Q: What chemical problem does this site on NicS, an HTH-type transcriptional repressor, pose for a binder?

A: It mixes positive and negative side chains with aromatic rings across helices and loops, so a partner has to match both charge and shape. Every structure here, and every verdict on whether binding rises, falls or holds, is computed rather than measured.

Q: The target sequence is: MPSATSRKSAAAPAATPAAPVATRRERDPVAAKQALIAAAVAEFATKGFAGARVDEIAAAAGVNKQLVYHYFESKQGLYLVALESVYAEIREKEQKLELGALEPREAMAQLVAFSFDYLAEHPEFIAMLADENRNRGEHLHESERLQKMHSPFIEMLEATLERGVAAGVFRADFDAINLYISIAGISYFFFSNNHTLSAIFGTPLDARGALLKRRRHVIEFALNALRP

The starting design, a 90-residue minibinder, is: VSSDDVDGALYQVLKYAEDPALQAKMQETIATLDRYDAAGGKDPELLEEVYRLAQEAHALAREVGASDEVIRLIEEALRLILELIRQAQQ

Backbone model:
Amino acid sequence: MPSATSRKSAAAPAATPAAPVATRRERDPVAAKQALIAAAVAEFATKGFAGARVDEIAAAAGVNKQLVYHYFESKQGLYLVALESVYAEIREKEQKLELGALEPREAMAQLVAFSFDYLAEHPEFIAMLADENRNRGEHLHESERLQKMHSPFIEMLEATLERGVAAGVFRADFDAINLYISIAGISYFFFSNNHTLSAIFGTPLDARGALLKRRRHVIEFALNALRP
Amino acid sequence: VSSDDVDGALYQVLKYAEDPALQAKMQETIATLDRYDAAGGKDPELLEEVYRLAQEAHALAREVGASDEVIRLIEEALRLILELIRQAQQ
């Protein structure tokens, strides 16, 4: 009822978000869903599935809690979509790798570097994977979308390995799945256990110098393991 | 079971409830659960009130001829509320 024009808006400059936010929320379901998914990823990564609160997710997204249940039906549904979102992002980034013109050893180095760099830049991915594994993959098993999602990384790894074997620069006795697990695992462990490793060795392993040193080590280690 | 589980179950009833009186009862139940959460999830009287309101919604759903699916959704909500009450006593 009291219009903003009648109250000298100088006193309420924070001001315009109430009306434009409500209008955007009501008129743009895509934006509302995306804001909810982003807020859900942040909350689930911080608190885990069990500790996350739907009302806090809705508040962070700037929407009414009822829209969470409207779009996603339940906390479990929201979690599944958040989990699908973090996997879709890494798959999208993998698709942008351009390795075909590179020599096999250099292409492999870039694949290993990608695995390390992505984990360094995306602690939310690590956190959500850790929580889902504590739940024995319960939600991943329910997602046909995730189970059928192509892995460009594994496909590129296999193609690179085959090129290197044919060129005589890689040994022939690795399979692509075990190589993927090893490459991802040596990077993942460094990040997932960084705090306890830093304490055990008495040095901040998340410092820039330690990250650069570990990155070089991981790449060299993987390439040396592949030598004929 | 958490209050988010109860919350989601109550909203599913509201989504499919067509009778205005049932809709109003469900909104009252949800608002009472919101008060329970705002109080830190520790007020047993508010949680008992959520249960009582959901029981009233169940009776109302039968009175107004709500579908079998709506009635099943209220029964699921009641089951979850009872479990939450049991957990709070433990």

In the first trial, D4Y replaces binder Asp4, which sits in helix 1, lies against target Val54 and Lys75, hydrogen-bonds to the Val54 backbone and forms a salt bridge with Lys75. Is that bad news for binding?

A: Yes, predicted binding suffers badly, and no reliable complex emerges. A bulky, neutral ring probably cannot replace a small carboxylate here.

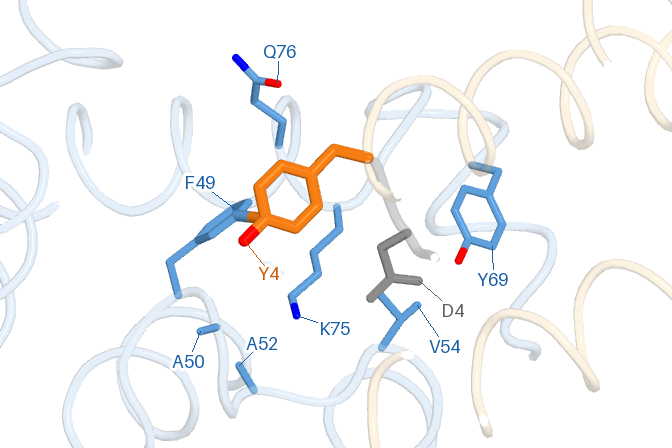
D4Y, with the old side chain in gray, the new in orange and target residues, including Val54 and Lys75, in blue. These views use one predicted model apiece and draw its polar contacts as dashes; the text counts only contacts that most of the models share.

Q: Binder Lys15, in helix 1, grazes target His70. Does K15R reduce affinity?

A: No, predicted affinity seems steady. Arginine keeps the charge and brushes target Tyr69 and His70. Binder Asp4 and Asp37 gain salt bridges to target Arg53, but the starting sequence remains the working design.

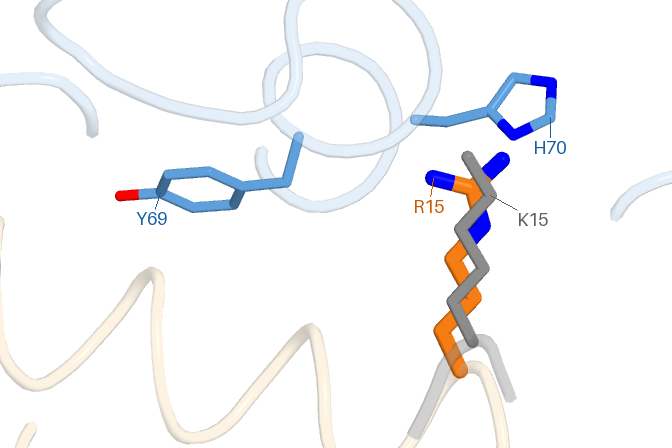
K15R beside target Tyr69 and His70.

Q: D4E lengthens the binder acid that meets target Val54 and Lys75. Is it a gain-of-affinity mutation?

A: No, computed affinity is about unchanged, and it is not kept. Glu4 retains the backbone hydrogen bond and the Lys75 salt bridge, but approaches the like charge of target Asp55. Keeping the carboxylate probably explains the tolerance.

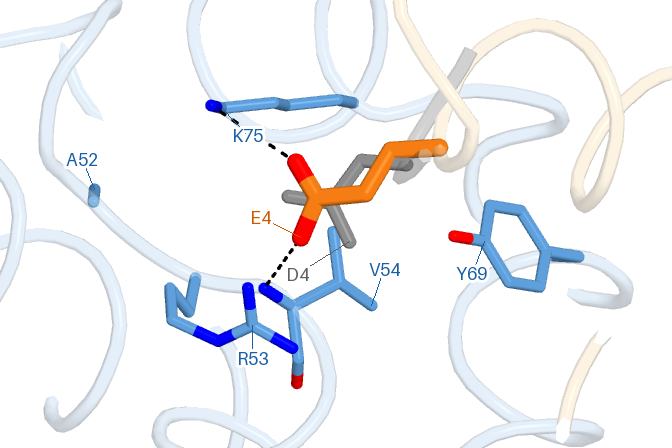
D4E with target Arg53, Val54 and Lys75.

Q: Binder Ser3, in helix 1, has no stable target contact. Is complex formation favoured or disfavoured by S3F?

A: Favoured in the prediction, so S3F joins the working design. Phe3 only skims target Arg53 and Lys65, while binder Asp4 and Asp37 pair with Arg53, and binder Gln12 bonds to the target's Tyr69 backbone. The ring may help settle the pose, although K15R brings the same salt bridges without a gain.

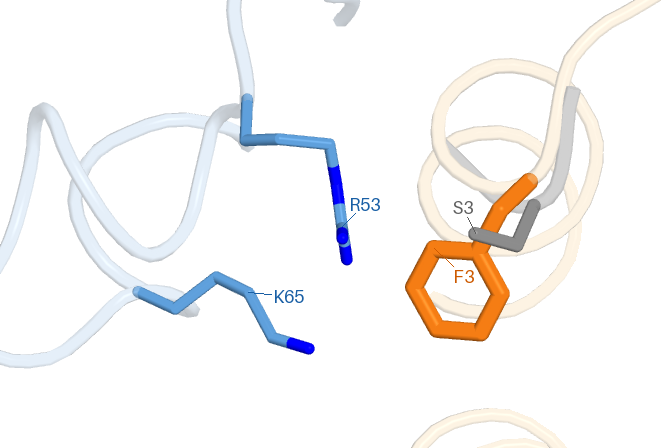
S3F near target Arg53 and Lys65.

Q: Binder Gly8, in helix 1, just reaches target Tyr69. After G8M, how well does the design bind?

A: Probably far less well, with no dependable pose predicted. The helix may sit too close to the target here to admit a long side chain.

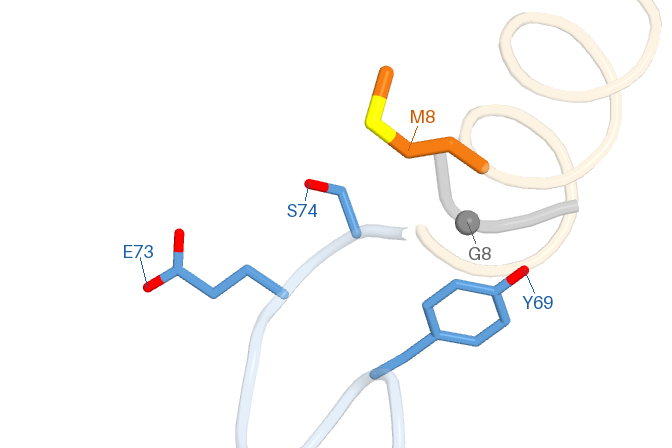
G8M with target Tyr69, Glu73 and Ser74.

Q: Binder Asp5, in helix 1, hydrogen-bonds to target Gln76. Is D5H bad news?

A: Yes, modelled binding suffers. His5 still bonds to Gln76 and also rests against it, but binder Asp4 loses its links to target Arg53 and the Val54 backbone. The ring seems to unsettle its neighbour.

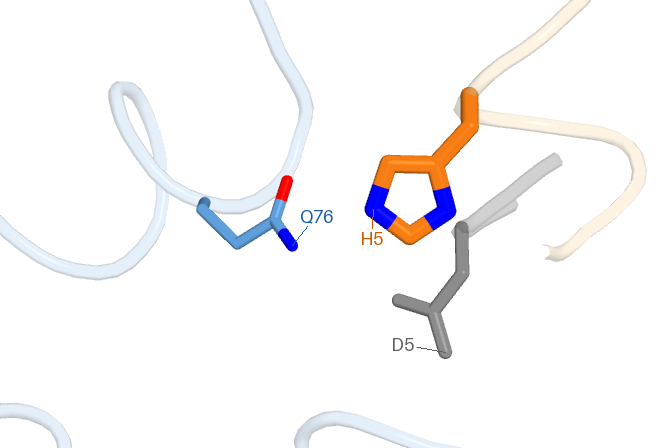
D5H beside target Gln76.

Q: Binder Asp37, in helix 2, pairs with target Arg53 and lies near the negative target Asp55. Does D37P reduce affinity?

A: Yes, predicted affinity decreases. Pro37 makes no lasting contact, and binder Asp4 also loses Arg53. Both the missing charge and proline's strain on a helix could contribute.

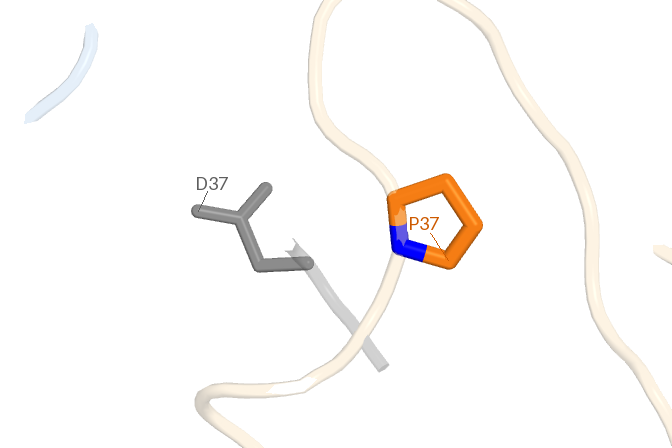
D37P, with the old binder laid onto the new pose and no target residue close enough to draw.

Q: In the working design, binder Lys15 hydrogen-bonds to the backbone of target His70. Is K15P a gain-of-affinity mutation?

A: No, it sharply reduces computed affinity. Pro15 loses hold of the target. It cannot donate that bond and probably distorts helix 1.

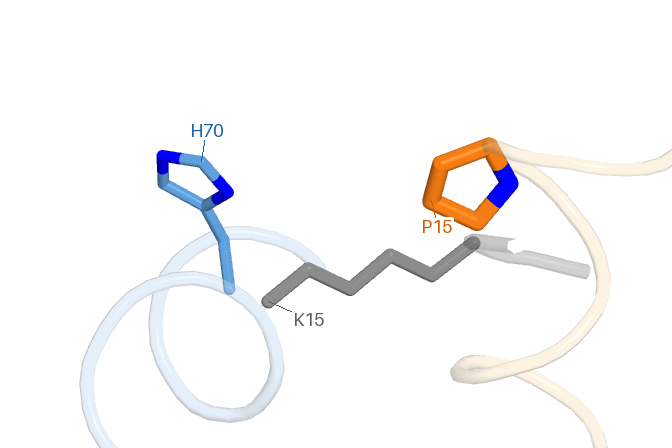
K15P near target His70.

Q: Binder Asp5 bonds to target Gln76, and binder Leu14, in helix 1, grazes target Gln66. Is complex formation favoured by D5E+L14Y?

A: It is predicted to be strongly disfavoured. Glu5 lets go of Gln76, and Tyr14 still only grazes Gln66. The lost bond may matter, but the two effects cannot be separated.

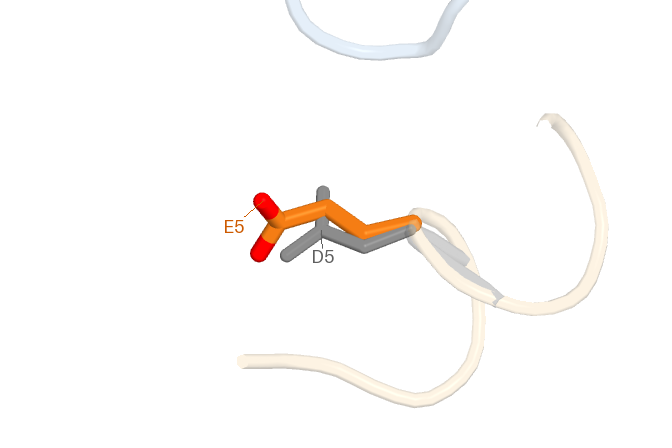
D5E, with the old binder laid onto the new pose and no target residue close enough to draw.

Q: Binder Gln12, in helix 1, bonds to the target's Tyr69 backbone, and binder Asp34, in helix 2, pairs with target Lys65. After Q12F+D34I, how well does the design bind?

A: Probably far less well, as the prediction finds no trustworthy arrangement. Neither hydrophobic replacement can make the old polar contact, and either could be responsible.

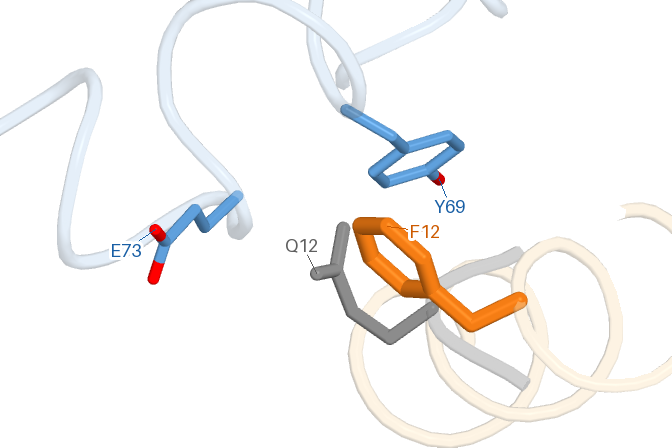
Q12F with target Tyr69 and Glu73.

Q: Binder Phe3 skims target Arg53 and Lys65. Is F3W bad news?

A: Yes, predicted binding suffers greatly. Trp3 skims the same residues, but binder Asp4 loses its bonds to target Arg53 and the Val54 backbone. The larger ring may nudge the start of the helix out of place.

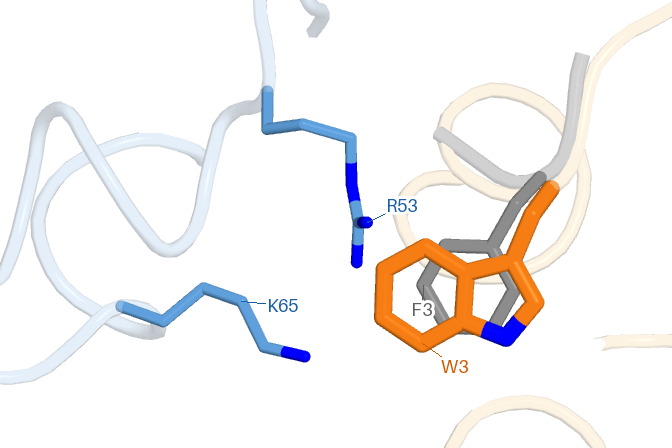
F3W near target Arg53 and Lys65.

Q: Binder Ser2, in the loop before helix 1, has no regular contact, while binder Gln12 bonds to the target's Tyr69 backbone. Does S2D+Q12M reduce affinity?

A: No, predicted affinity increases, and both mutations join Phe3 in the working design. Asp2 adds a salt bridge to target Lys75, and Met12 trades the hydrogen bond for packing against target Glu73. The added charge or the flexible nonpolar chain could be helping, or both.

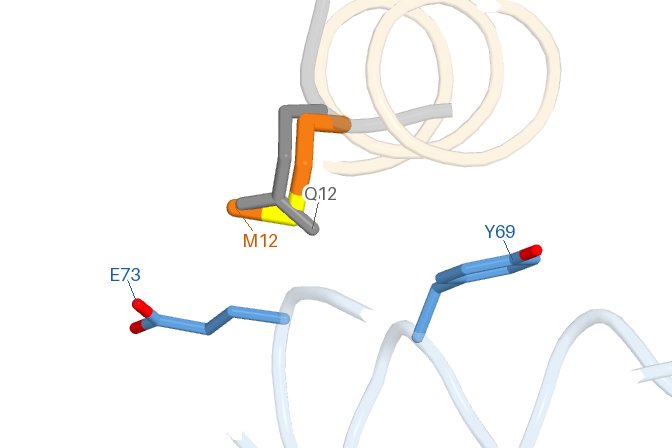
Q12M with target Tyr69 and Glu73.

Q: Binder Phe3 lightly touches target Arg53 and Lys65, and binder Lys15 bonds to the target's His70 backbone. Is F3E+K15Q a gain-of-affinity pair?

A: No, modelled affinity falls steeply. Glu3 brushes Arg53 without forming a salt bridge, and Gln15 still hydrogen-bonds to His70. Losing the ring or the positive charge may be the cause, but the contacts do not settle it.

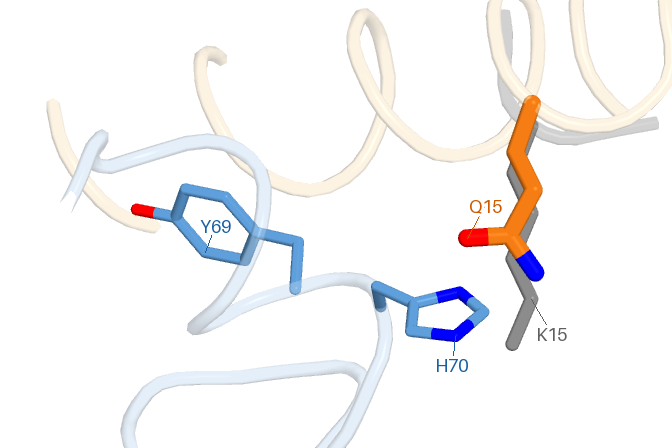
K15Q beside target Tyr69 and His70.

Q: Binder Asp4 now engages target Arg53, Val54 and Lys75, while binder Gly8 just reaches target Tyr69 and Glu73. Is complex formation favoured by D4F+G8L?

A: It is heavily disfavoured in the prediction, which yields no convincing pose. Lost charge and crowding are both plausible, echoing D4Y and G8M.

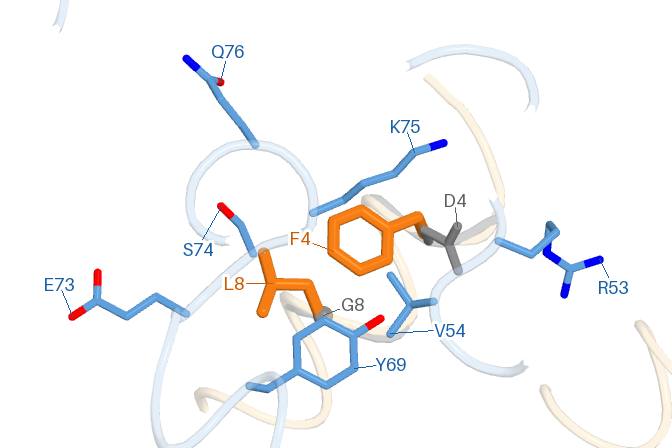
D4F+G8L laid onto the earlier design's pose, with target Arg53, Val54, Tyr69, Glu73 and Lys75.

Q: Binder Leu14 grazes target Gln66, and binder Asp37 pairs with target Arg53. After L14I+D37G, how well does the design bind?

A: Far less well, by prediction. Neither new residue keeps a contact, and binder Asp4 loses Arg53, as with D37P. That suggests Asp37 helps position the arginine, though Ile14 may share the blame.

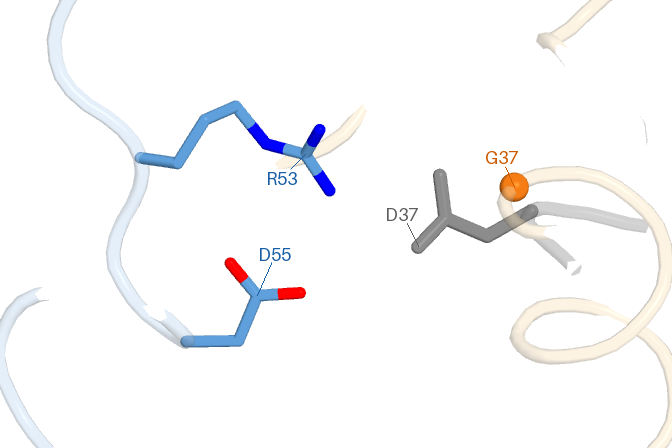
D37G with target Arg53 and Asp55.

Q: Binder Tyr11, in helix 1, lies against target Lys65, Gln66 and Tyr69. Is Y11Q bad news?

A: Yes, computed binding suffers severely. Gln11 reaches only Tyr69, binder Asp7 stops packing against that ring, and binder Asp34 loses its salt bridge to Lys65. The broad aromatic side chain probably organizes this whole patch.

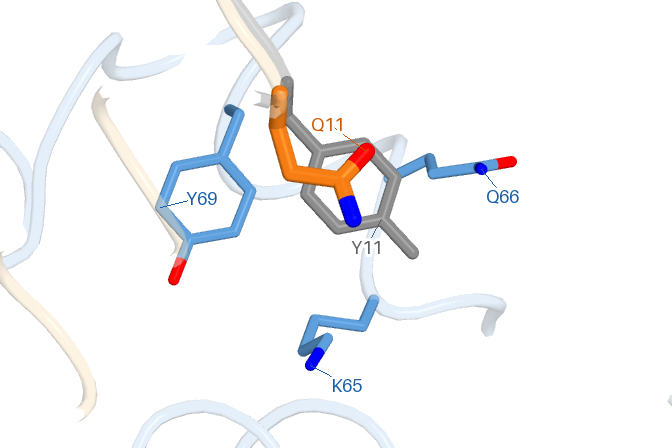
Y11Q with target Lys65, Gln66 and Tyr69.

Q: Which design comes out best overall?

A: The one carrying S2D+S3F+Q12M, which has a confidently modelled interface and is predicted to bind far better than the start.

Its sequence is: VDFDDVDGALYMVLKYAEDPALQAKMQETIATLDRYDAAGGKDPELLEEVYRLAQEAHALAREVGASDEVIRLIEEALRLILELIRQAQQ

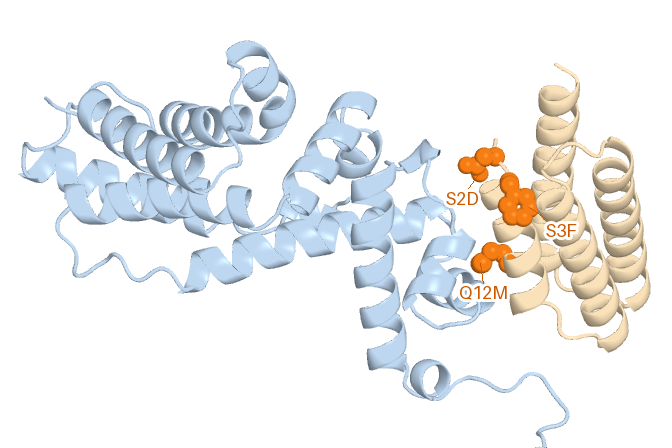
The final complex, with the target in pale blue, the binder in pale orange and the side chains changed from the start as orange spheres.

Q: What does this target want from a binder?

A: The predictions favour acids facing its positive residues. Binder Asp4 meets target Arg53, Lys75 and the Val54 backbone, with glutamate tolerated in the starting design. Binder Asp7 and Asp34 pair with target Lys65, and binder Asp37 with Arg53. They also favour the binder's Tyr11 ring across target Lys65, Gln66 and Tyr69, phenylalanine at binder position 3, and Asp2 together with Met12, facing target Lys75 and Glu73. Aspartate at binder position 5 and a long positive side chain at 15 look worth keeping.

On the binder, they argue against aromatic rings at position 4, bulk in place of Gly8, tryptophan at 3, histidine at 5, glutamine at 11, and proline at 15 or 37.